Nanobody designs against a YlmC/YmxH family sporulation protein

The target is a YlmC/YmxH family sporulation protein from Caldibacillus debilis, possibly a single domain of it.

Target sequence: MYFFQLQAKEIINMTDGRRLGVVVDLDIEPESGKIKSLIVRKRFSLRNRKDGKEEYVIPWSGILKIGEDVLFVRLNDGGKRKI

Starting nanobody, numbered sequentially along the chain: QVQLVESGGGLVQAGGSLRLSCAASGSVSSVYAFGWYRQAPGKQRDFLAVIFKSGDDLYADSVKGRFTISRDNAKNTAYLQMNSLKVEDTAVYYCAAALGMYSDYGYWGQGTQVTVSS

This is the structural model for those sequences.
């Protein structure tokens, strides 16, 4: 799977169906080349123009199902991170 | 403009089944995602299930194994088959739709009452 295909999927929290956004970046372990985490951000909208846009850091182990349109993840308490 | 029309609610005995429908009509060529939610009096609206255009789906743990979401893309219609109904399933059931991946749920039905009696 190419990275742009991963970015084309919407990230969905498995417990409540919340639409978290799309993958905007990866946290890669440089020694192994393994993906540690997905960096997920809500898509741009006028309502989100303020500073403090929400990002989610989702460990690769938190991916529960890979669908055609979506990626289902388990979001732990306090998974939200502001940049 | 898009309208969602829910149907299939009503009164049913515990252990029974109901099938809800949600038809999207108006200026709509396709629906990206359909979601089902419910709200009992005095409670927050709860997520139940979502189905995406490809057929990818997700269920809340409270209904997994009892409820089945499906969709007919040609009719722009979603369904919720509810089996083994319990008194705690009593609520107003809402359908929601998003027309695209970058759109919020912008369309909601008026809700249909489901009442489960013992």
């Amino acid at each position: 799977m190419y990275f742009f295909q991963l970015q084309a999927k919407e990230i969905i929290n498995m417990t409540d169906g919340r639409r978290l956004g799309v993958v905007v970046d990866l946290d890669i372990e440089p020694e192994s080349g393994k993906i540690k985490s997905l960096i997920v951000r809500k898509r741009f909208s006028l309502r989100n123009r303020k500073d403090g846009k929400e990002e989610y850091v989702i460990p690769w182990s938190g991916i529960l199902k890979i669908g055609e349109d979506v990626l289902f993840v388990r979001l732990n308490d306090g998974g939200k991170r502001k940049i | 403009q898009v309208q969602l029309v829910e149907s299939g609610g009503g009164l049913v005995q515990a252990g029974g089944s109901l099938r809800l429908s949600c038809a999207a009509s108006g200026s709509v060529s396709s629906v990206y995602a359909f979601g089902w939610y419910r709200q009992a009096p005095g409670k927050q609206r709860d997520f139940l299930a979502v189905i995406f255009k490809s057929g990818d789906d997700l269920y809340a743990d409270s209904v997994k194994g009892r409820f089945t979401i499906s969709r007919d893309n040609a009719k722009n219609t979603a369904y919720l088959q509810m089996n083994s109904l319990k008194v705690e399933d009593t609520a107003v059931y809402y359908c929601a739709a998003a027309l695209g991946m970058y759109s919020d749920y912008g369309y909601w039905g008026q809700g249909t009452q489901v009442t489960v009696s013992s």

All structures and effects on binding described here are computed, and none has been confirmed by experiment.

1. With D104W, computed binding goes down. In the starting design, D104 of CDR3 only grazes target R19 and K42. Tryptophan removes a negative charge near these basic residues and adds a bulky ring, either of which could be costly. The variant cannot be placed reliably on the target, so the starting design remains the running best.

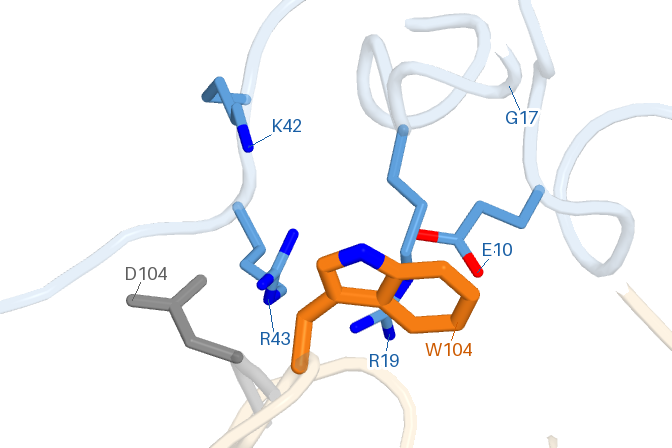
D104W laid onto the earlier pose near target E10, R19, K42 and R43, with the old side chain gray, the new one orange and target residues blue. The close-ups each come from a single predicted structure, whose polar contacts are dashed; the text counts only contacts that most of the models share.

2. G100K+M101L+Y102K+D104N sends computed binding sharply down. In the running best, CDR3 residues G100 and M101 make backbone hydrogen bonds to target R19, M101 rests against target K9 and E10, and Y102 lies on target R43. Adding two lysines and removing an aspartate makes the loop much more positive, probably a poor match for this basic patch. No dependable pose emerges, and the blame cannot be assigned to any one replacement.

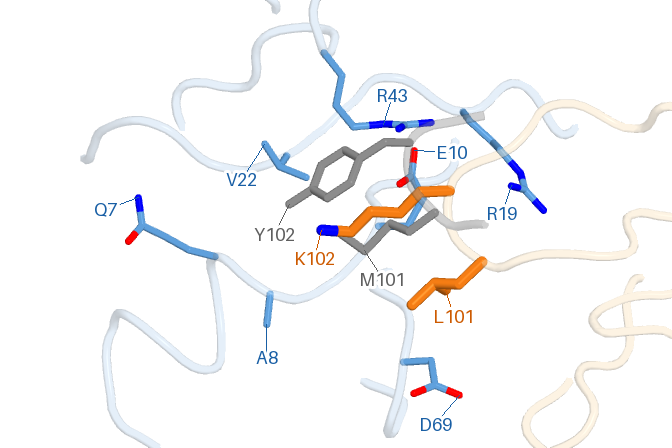
M101L and Y102K, shown with target A8, E10, R19 and R43.

3. S103Y lowers computed binding. S103 in CDR3 hydrogen-bonds to target R19 through its backbone, which tyrosine could in principle do too. The large ring may fit poorly or change the loop's shape, but the variant's position is too uncertain to tell.

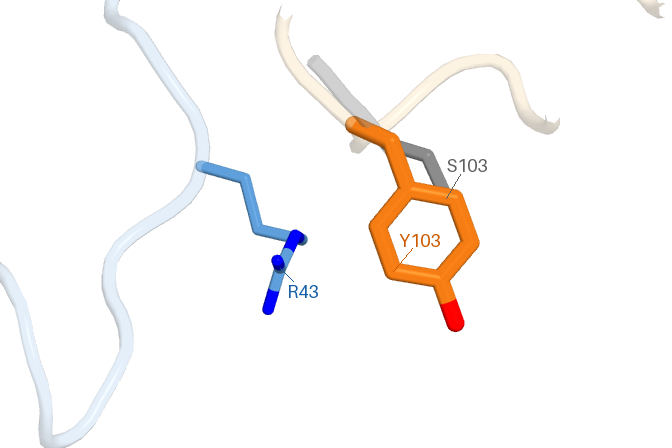
S103Y beside target R43.

4. For Y32R+S54D+D56A+G100Q, computed binding falls a long way. The replacements touch all three CDRs. Beforehand, binder Y32 hydrogen-bonds to target E10, S54 to target D69, and D56 to the backbone of target E68 and D69, while the backbone of G100 binds target R19. Alanine cannot make the side-chain bonds of D56, and aspartate at 54 would face an acidic target loop. Both are plausible liabilities, though neither is isolated and the complex is not modelled with confidence.

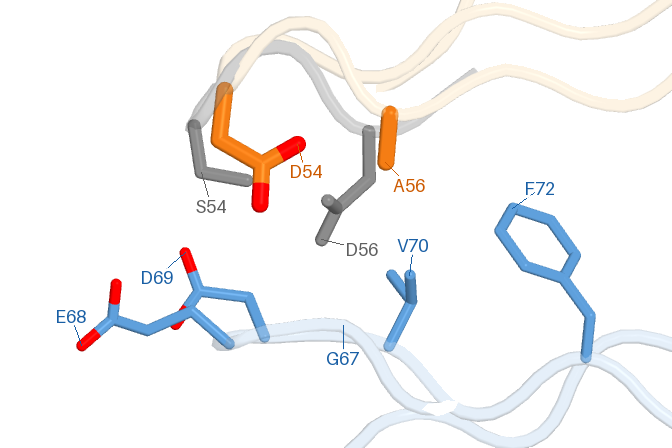
D56A and S54D with target G67, E68, D69, V70 and F72.

5. Y32F alone takes computed binding far down. This CDR1 replacement keeps the ring and removes only the hydroxyl, the group that hydrogen-bonds to target E10. Without it the prediction finds no convincing placement, which suggests that a polar contact from this position helps to anchor the nanobody.

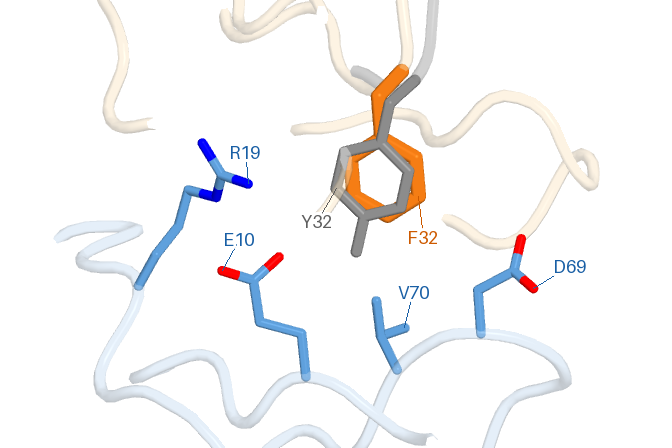
Y32F with target E10, R19, D69 and V70.

6. Computed binding drops steeply with F52W+D56T+D57T+Y105G. In the running best, F52 of CDR2 sits on a hydrophobic strand surface formed by target I12, V70 and F72. Nearby, binder D56 holds the backbone of target E68 and D69, and D57 lightly brushes target K65 and F72, while Y105 of CDR3 leans on target R19. Tryptophan could crowd the strands and threonine could miss the backbone bonds, but with no trustworthy pose these effects cannot be separated.

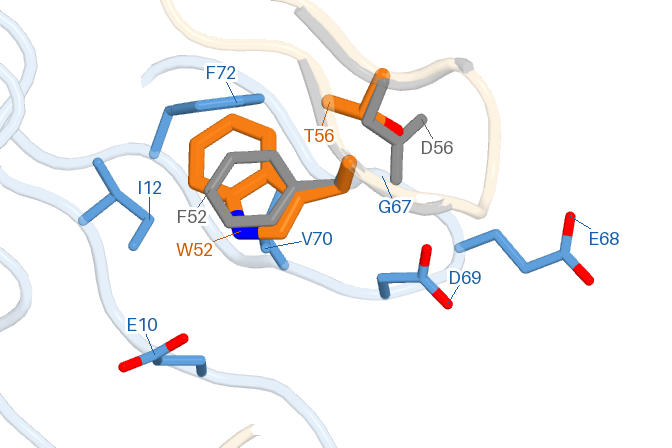
D56T and F52W laid onto the earlier pose, with target I12, E68, D69, V70 and F72.

7. With Y59L, computed binding goes up. Y59 in CDR2 makes only glancing contact with target M14, and leucine has no persistent contact with the target at all. The contacts therefore do not explain the gain, which may be an indirect effect on the loop. Y59L is carried forward in the new running best.

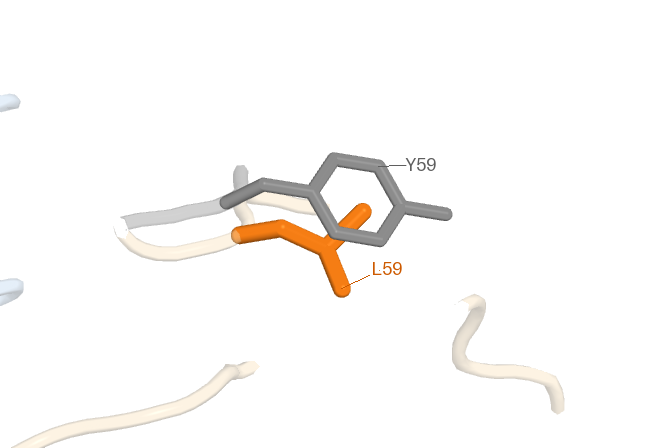
Y59L, with no target residue close enough to be drawn.

8. S54N brings computed binding down heavily. S54 fits against target E68 and hydrogen-bonds to target D69 through both its side chain and its backbone. Asparagine is also polar, but its amide puts the bonding groups in different places and may not reproduce that geometry. This remains an inference, since the variant has no well-defined pose.

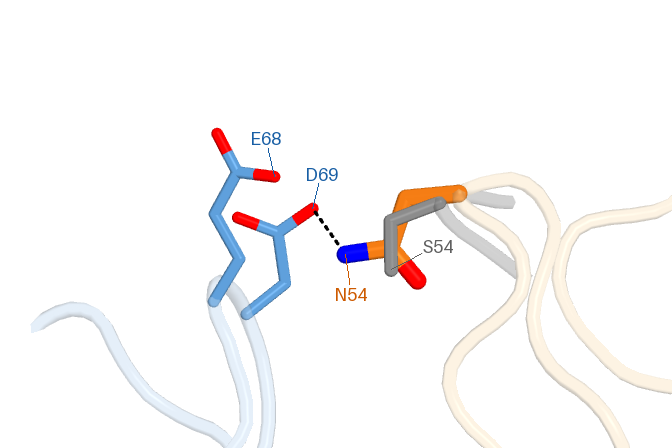
S54N beside target E68 and D69.

9. Computed binding goes down with F52T. The phenylalanine in the running best touches target I12, D69 and V70, whereas threonine reaches only V70. Its neighbours adjust: binder V50 now meets target I12 and F72, and framework F47 meets target M14, while binder D56 loses touch with target V70. In this setting the new packing apparently fails to make up for the missing ring.

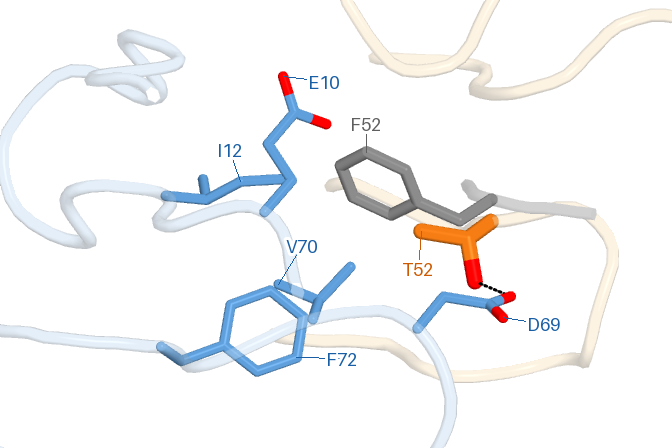
F52T with target I12, D69, V70 and F72.

10. D56G+A98I+S103D+Y105F produces a large fall in computed binding. Glycine removes the D56 side chain, which lies against target G67 and V70 and binds the backbone of target E68 and D69. The other three residues surround target R19, with A98 just within reach, S103 bonded through its backbone and Y105 packed against it. Losing D56 is a reasonable suspect, but it is not tested alone and the resulting pose is unreliable.

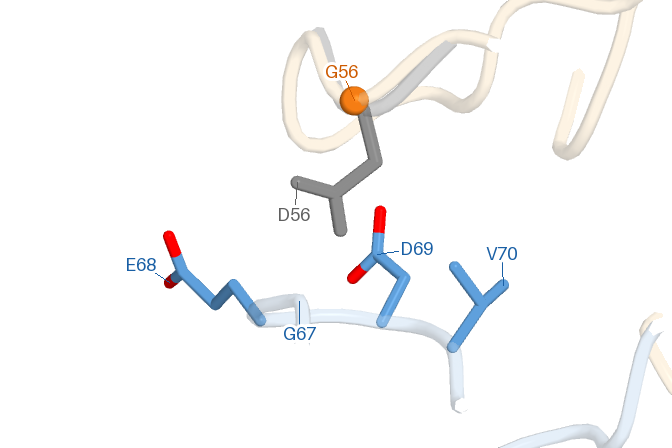
D56G laid onto the earlier pose, with target G67, E68, D69 and V70.

11. Under Y32G+F52M+D104N+Y105T, computed binding goes far down. The design gives up the hydrogen bond from binder Y32 to target E10, the F52 ring on target I12 and V70, and the Y105 ring on target R19. It also neutralizes binder D104, which in the running best forms a salt bridge with target K42. No clear binding mode survives. Given design 5, the loss of Y32 might be enough by itself.

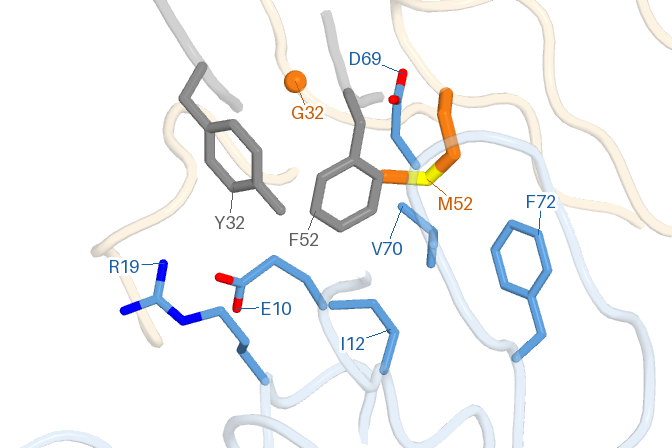
F52M and Y32G with target E10, I12, R19, V70 and F72.

12. M101Y cuts computed binding severely. M101 lies along target A8, K9 and E10 while its backbone hydrogen-bonds to target R19. A flexible, unbranched methionine may follow this surface in a way that a rigid ring cannot, although the variant is too poorly placed to show a specific clash.

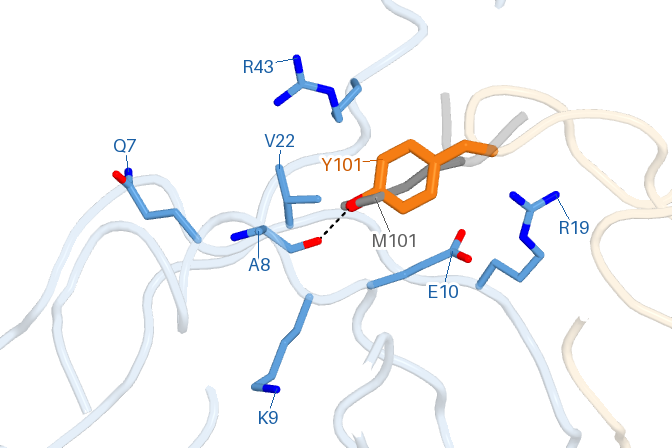
M101Y with target A8, K9, E10 and R19.

13. With F52T+S54K+L58N+S103D, computed binding rises. Binder K54 trades the serine's hydrogen bonds for a salt bridge to target D69. D103 keeps the backbone bond to target R19 and adds a hydrogen bond to target S45 and a salt bridge to target R47. N58 retains the leucine's packing on target M14 and F72 and also reaches target K65, while T52 again touches only target V70. Elsewhere, framework Y37 gains a hydrogen bond to the backbone of target D16, binder F47 and Y32 settle against target M14 and E10 respectively, and binder M101 leaves target K9.

Matching charges at both the acidic and basic patches is an attractive explanation, but no single replacement can take the credit. Context evidently matters, since F52T is unfavorable alone and S103D also appears in design 10. All four are carried forward in the running best.

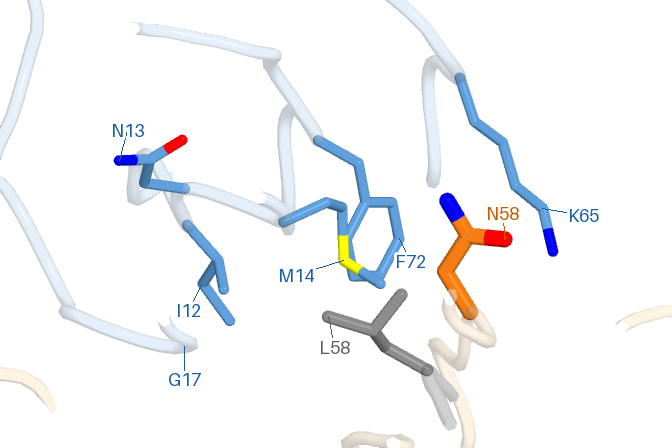
L58N with target I12, M14, K65 and F72.

14. N58T drives computed binding well down, by a large margin. Threonine still rests on target M14 and F72 but no longer reaches target K65. Binder Y37 loses its bond to the backbone of target D16 and binder V50 comes away from target F72, although M101 regains target K9. The shorter, beta-branched side chain seems to disturb the seating of the surrounding surface. Leucine and asparagine, which both branch farther from the backbone, may fit better here.

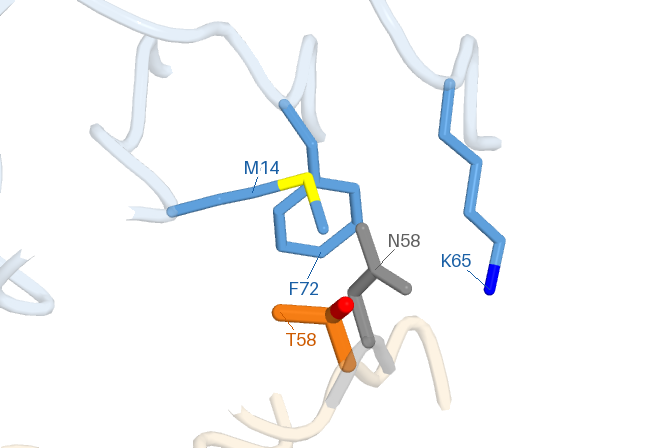
N58T with target M14, K65 and F72.

15. A33R raises computed binding. The CDR1 alanine scarcely contacts target R19, whereas arginine extends to pack on target I12, despite bringing its positive charge near R19. Binder Y32 leaves target E10 and R19 and hydrogen-bonds to target D69 instead. Binder K54 adds a salt bridge to target E68, and V50 gains contact with target M14. The long side chain may be covering surface left open when F52 became threonine, and the rearrangement appears to outweigh any repulsion. A33R joins the running best.

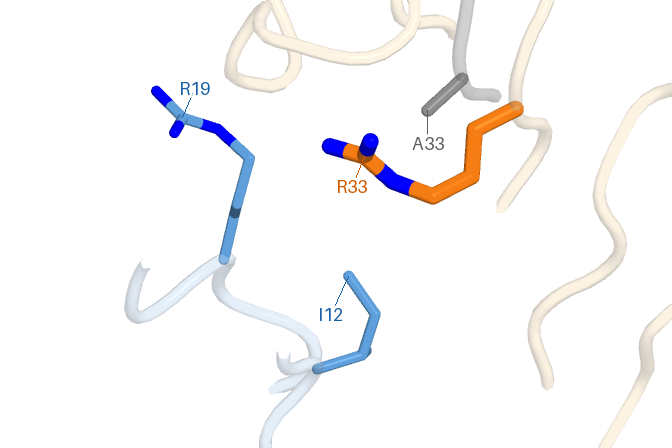
A33R with target I12 and R19.

16. L59Y leaves computed binding essentially level. Both leucine and the restored tyrosine merely skim target M14. Binder Y32 gains packing on target D69, while binder D56 loses its bond to that residue's backbone and sits near its negative charge. The advantage of leucine in design 7 thus seems to depend on the rest of the sequence. The running best keeps L59.

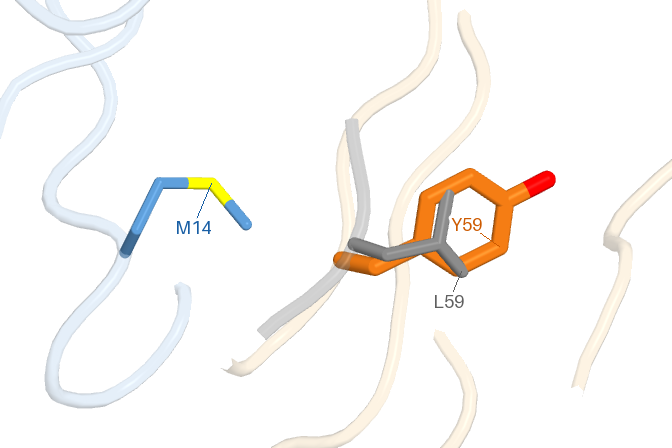
L59Y near target M14.

17. With Y105F, computed binding stays about the same. By now this CDR3 residue is peripheral, with only a faint contact to target G17 whether or not it carries a hydroxyl. Binder R33 loses its packing on target I12 at no evident cost, so that contact alone may not explain design 15. The running best keeps Y105.

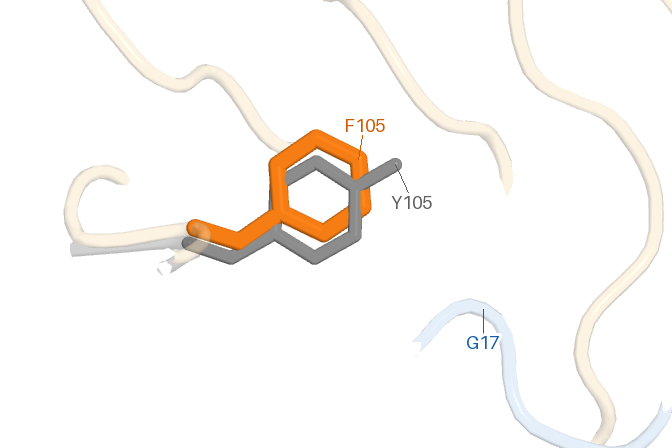
Y105F near target G17.

The best design overall is design 15, which carries A33R+F52T+S54K+L58N+Y59L+S103D. Its computed binding is far above that of the starting nanobody, and its interface is predicted with confidence.

Final sequence: QVQLVESGGGLVQAGGSLRLSCAASGSVSSVYRFGWYRQAPGKQRDFLAVITKKGDDNLADSVKGRFTISRDNAKNTAYLQMNSLKVEDTAVYYCAAALGMYDDYGYWGQGTQVTVSS

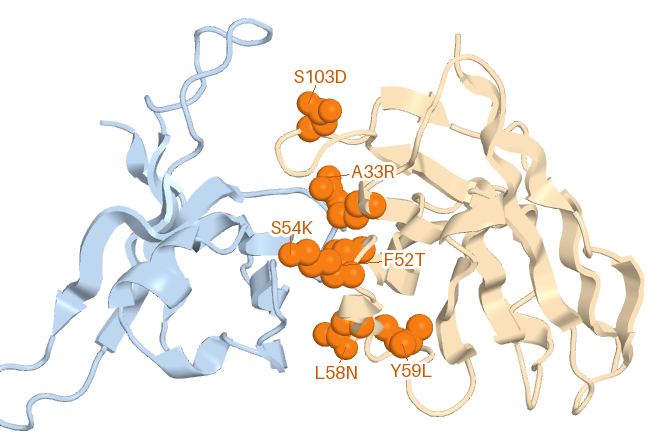
The final complex, with the target pale blue, the binder pale orange and the side chains that differ from the start as orange spheres.

The predictions favor a binder that covers the target's hydrophobic patch and matches the charges around it. Target I12, M14, V70 and F72 are covered by binder R33, F47, V50, T52 and N58, so the aliphatic parts of polar side chains can serve here. At the acidic target loop, the favored arrangement is a lysine at binder position 54 pairing with target E68 and D69, an aspartate at 56 binding their backbone, and a tyrosine at 32 donating a hydrogen bond to D69.

The basic parts of the target are best met with acids: binder D103 for target R47, D104 for R19 and K42, D57 for K65 and D61 for R74. Flexible M101 and aromatic Y102 cover target E10, with Y102 also lying on target R43, and framework Y37 binds the backbone of target D16.

The predictions argue against removing the Y32 hydroxyl, putting asparagine at 54 or threonine at 58, introducing the large aromatics tried at 101, 103 and 104, and shrinking F52 without accompanying changes. Replacing D56 or making CDR3 more positive also looks risky, though that evidence comes only from combined replacements. In the final setting, binder positions 59 and 105 tolerate the alternatives tried.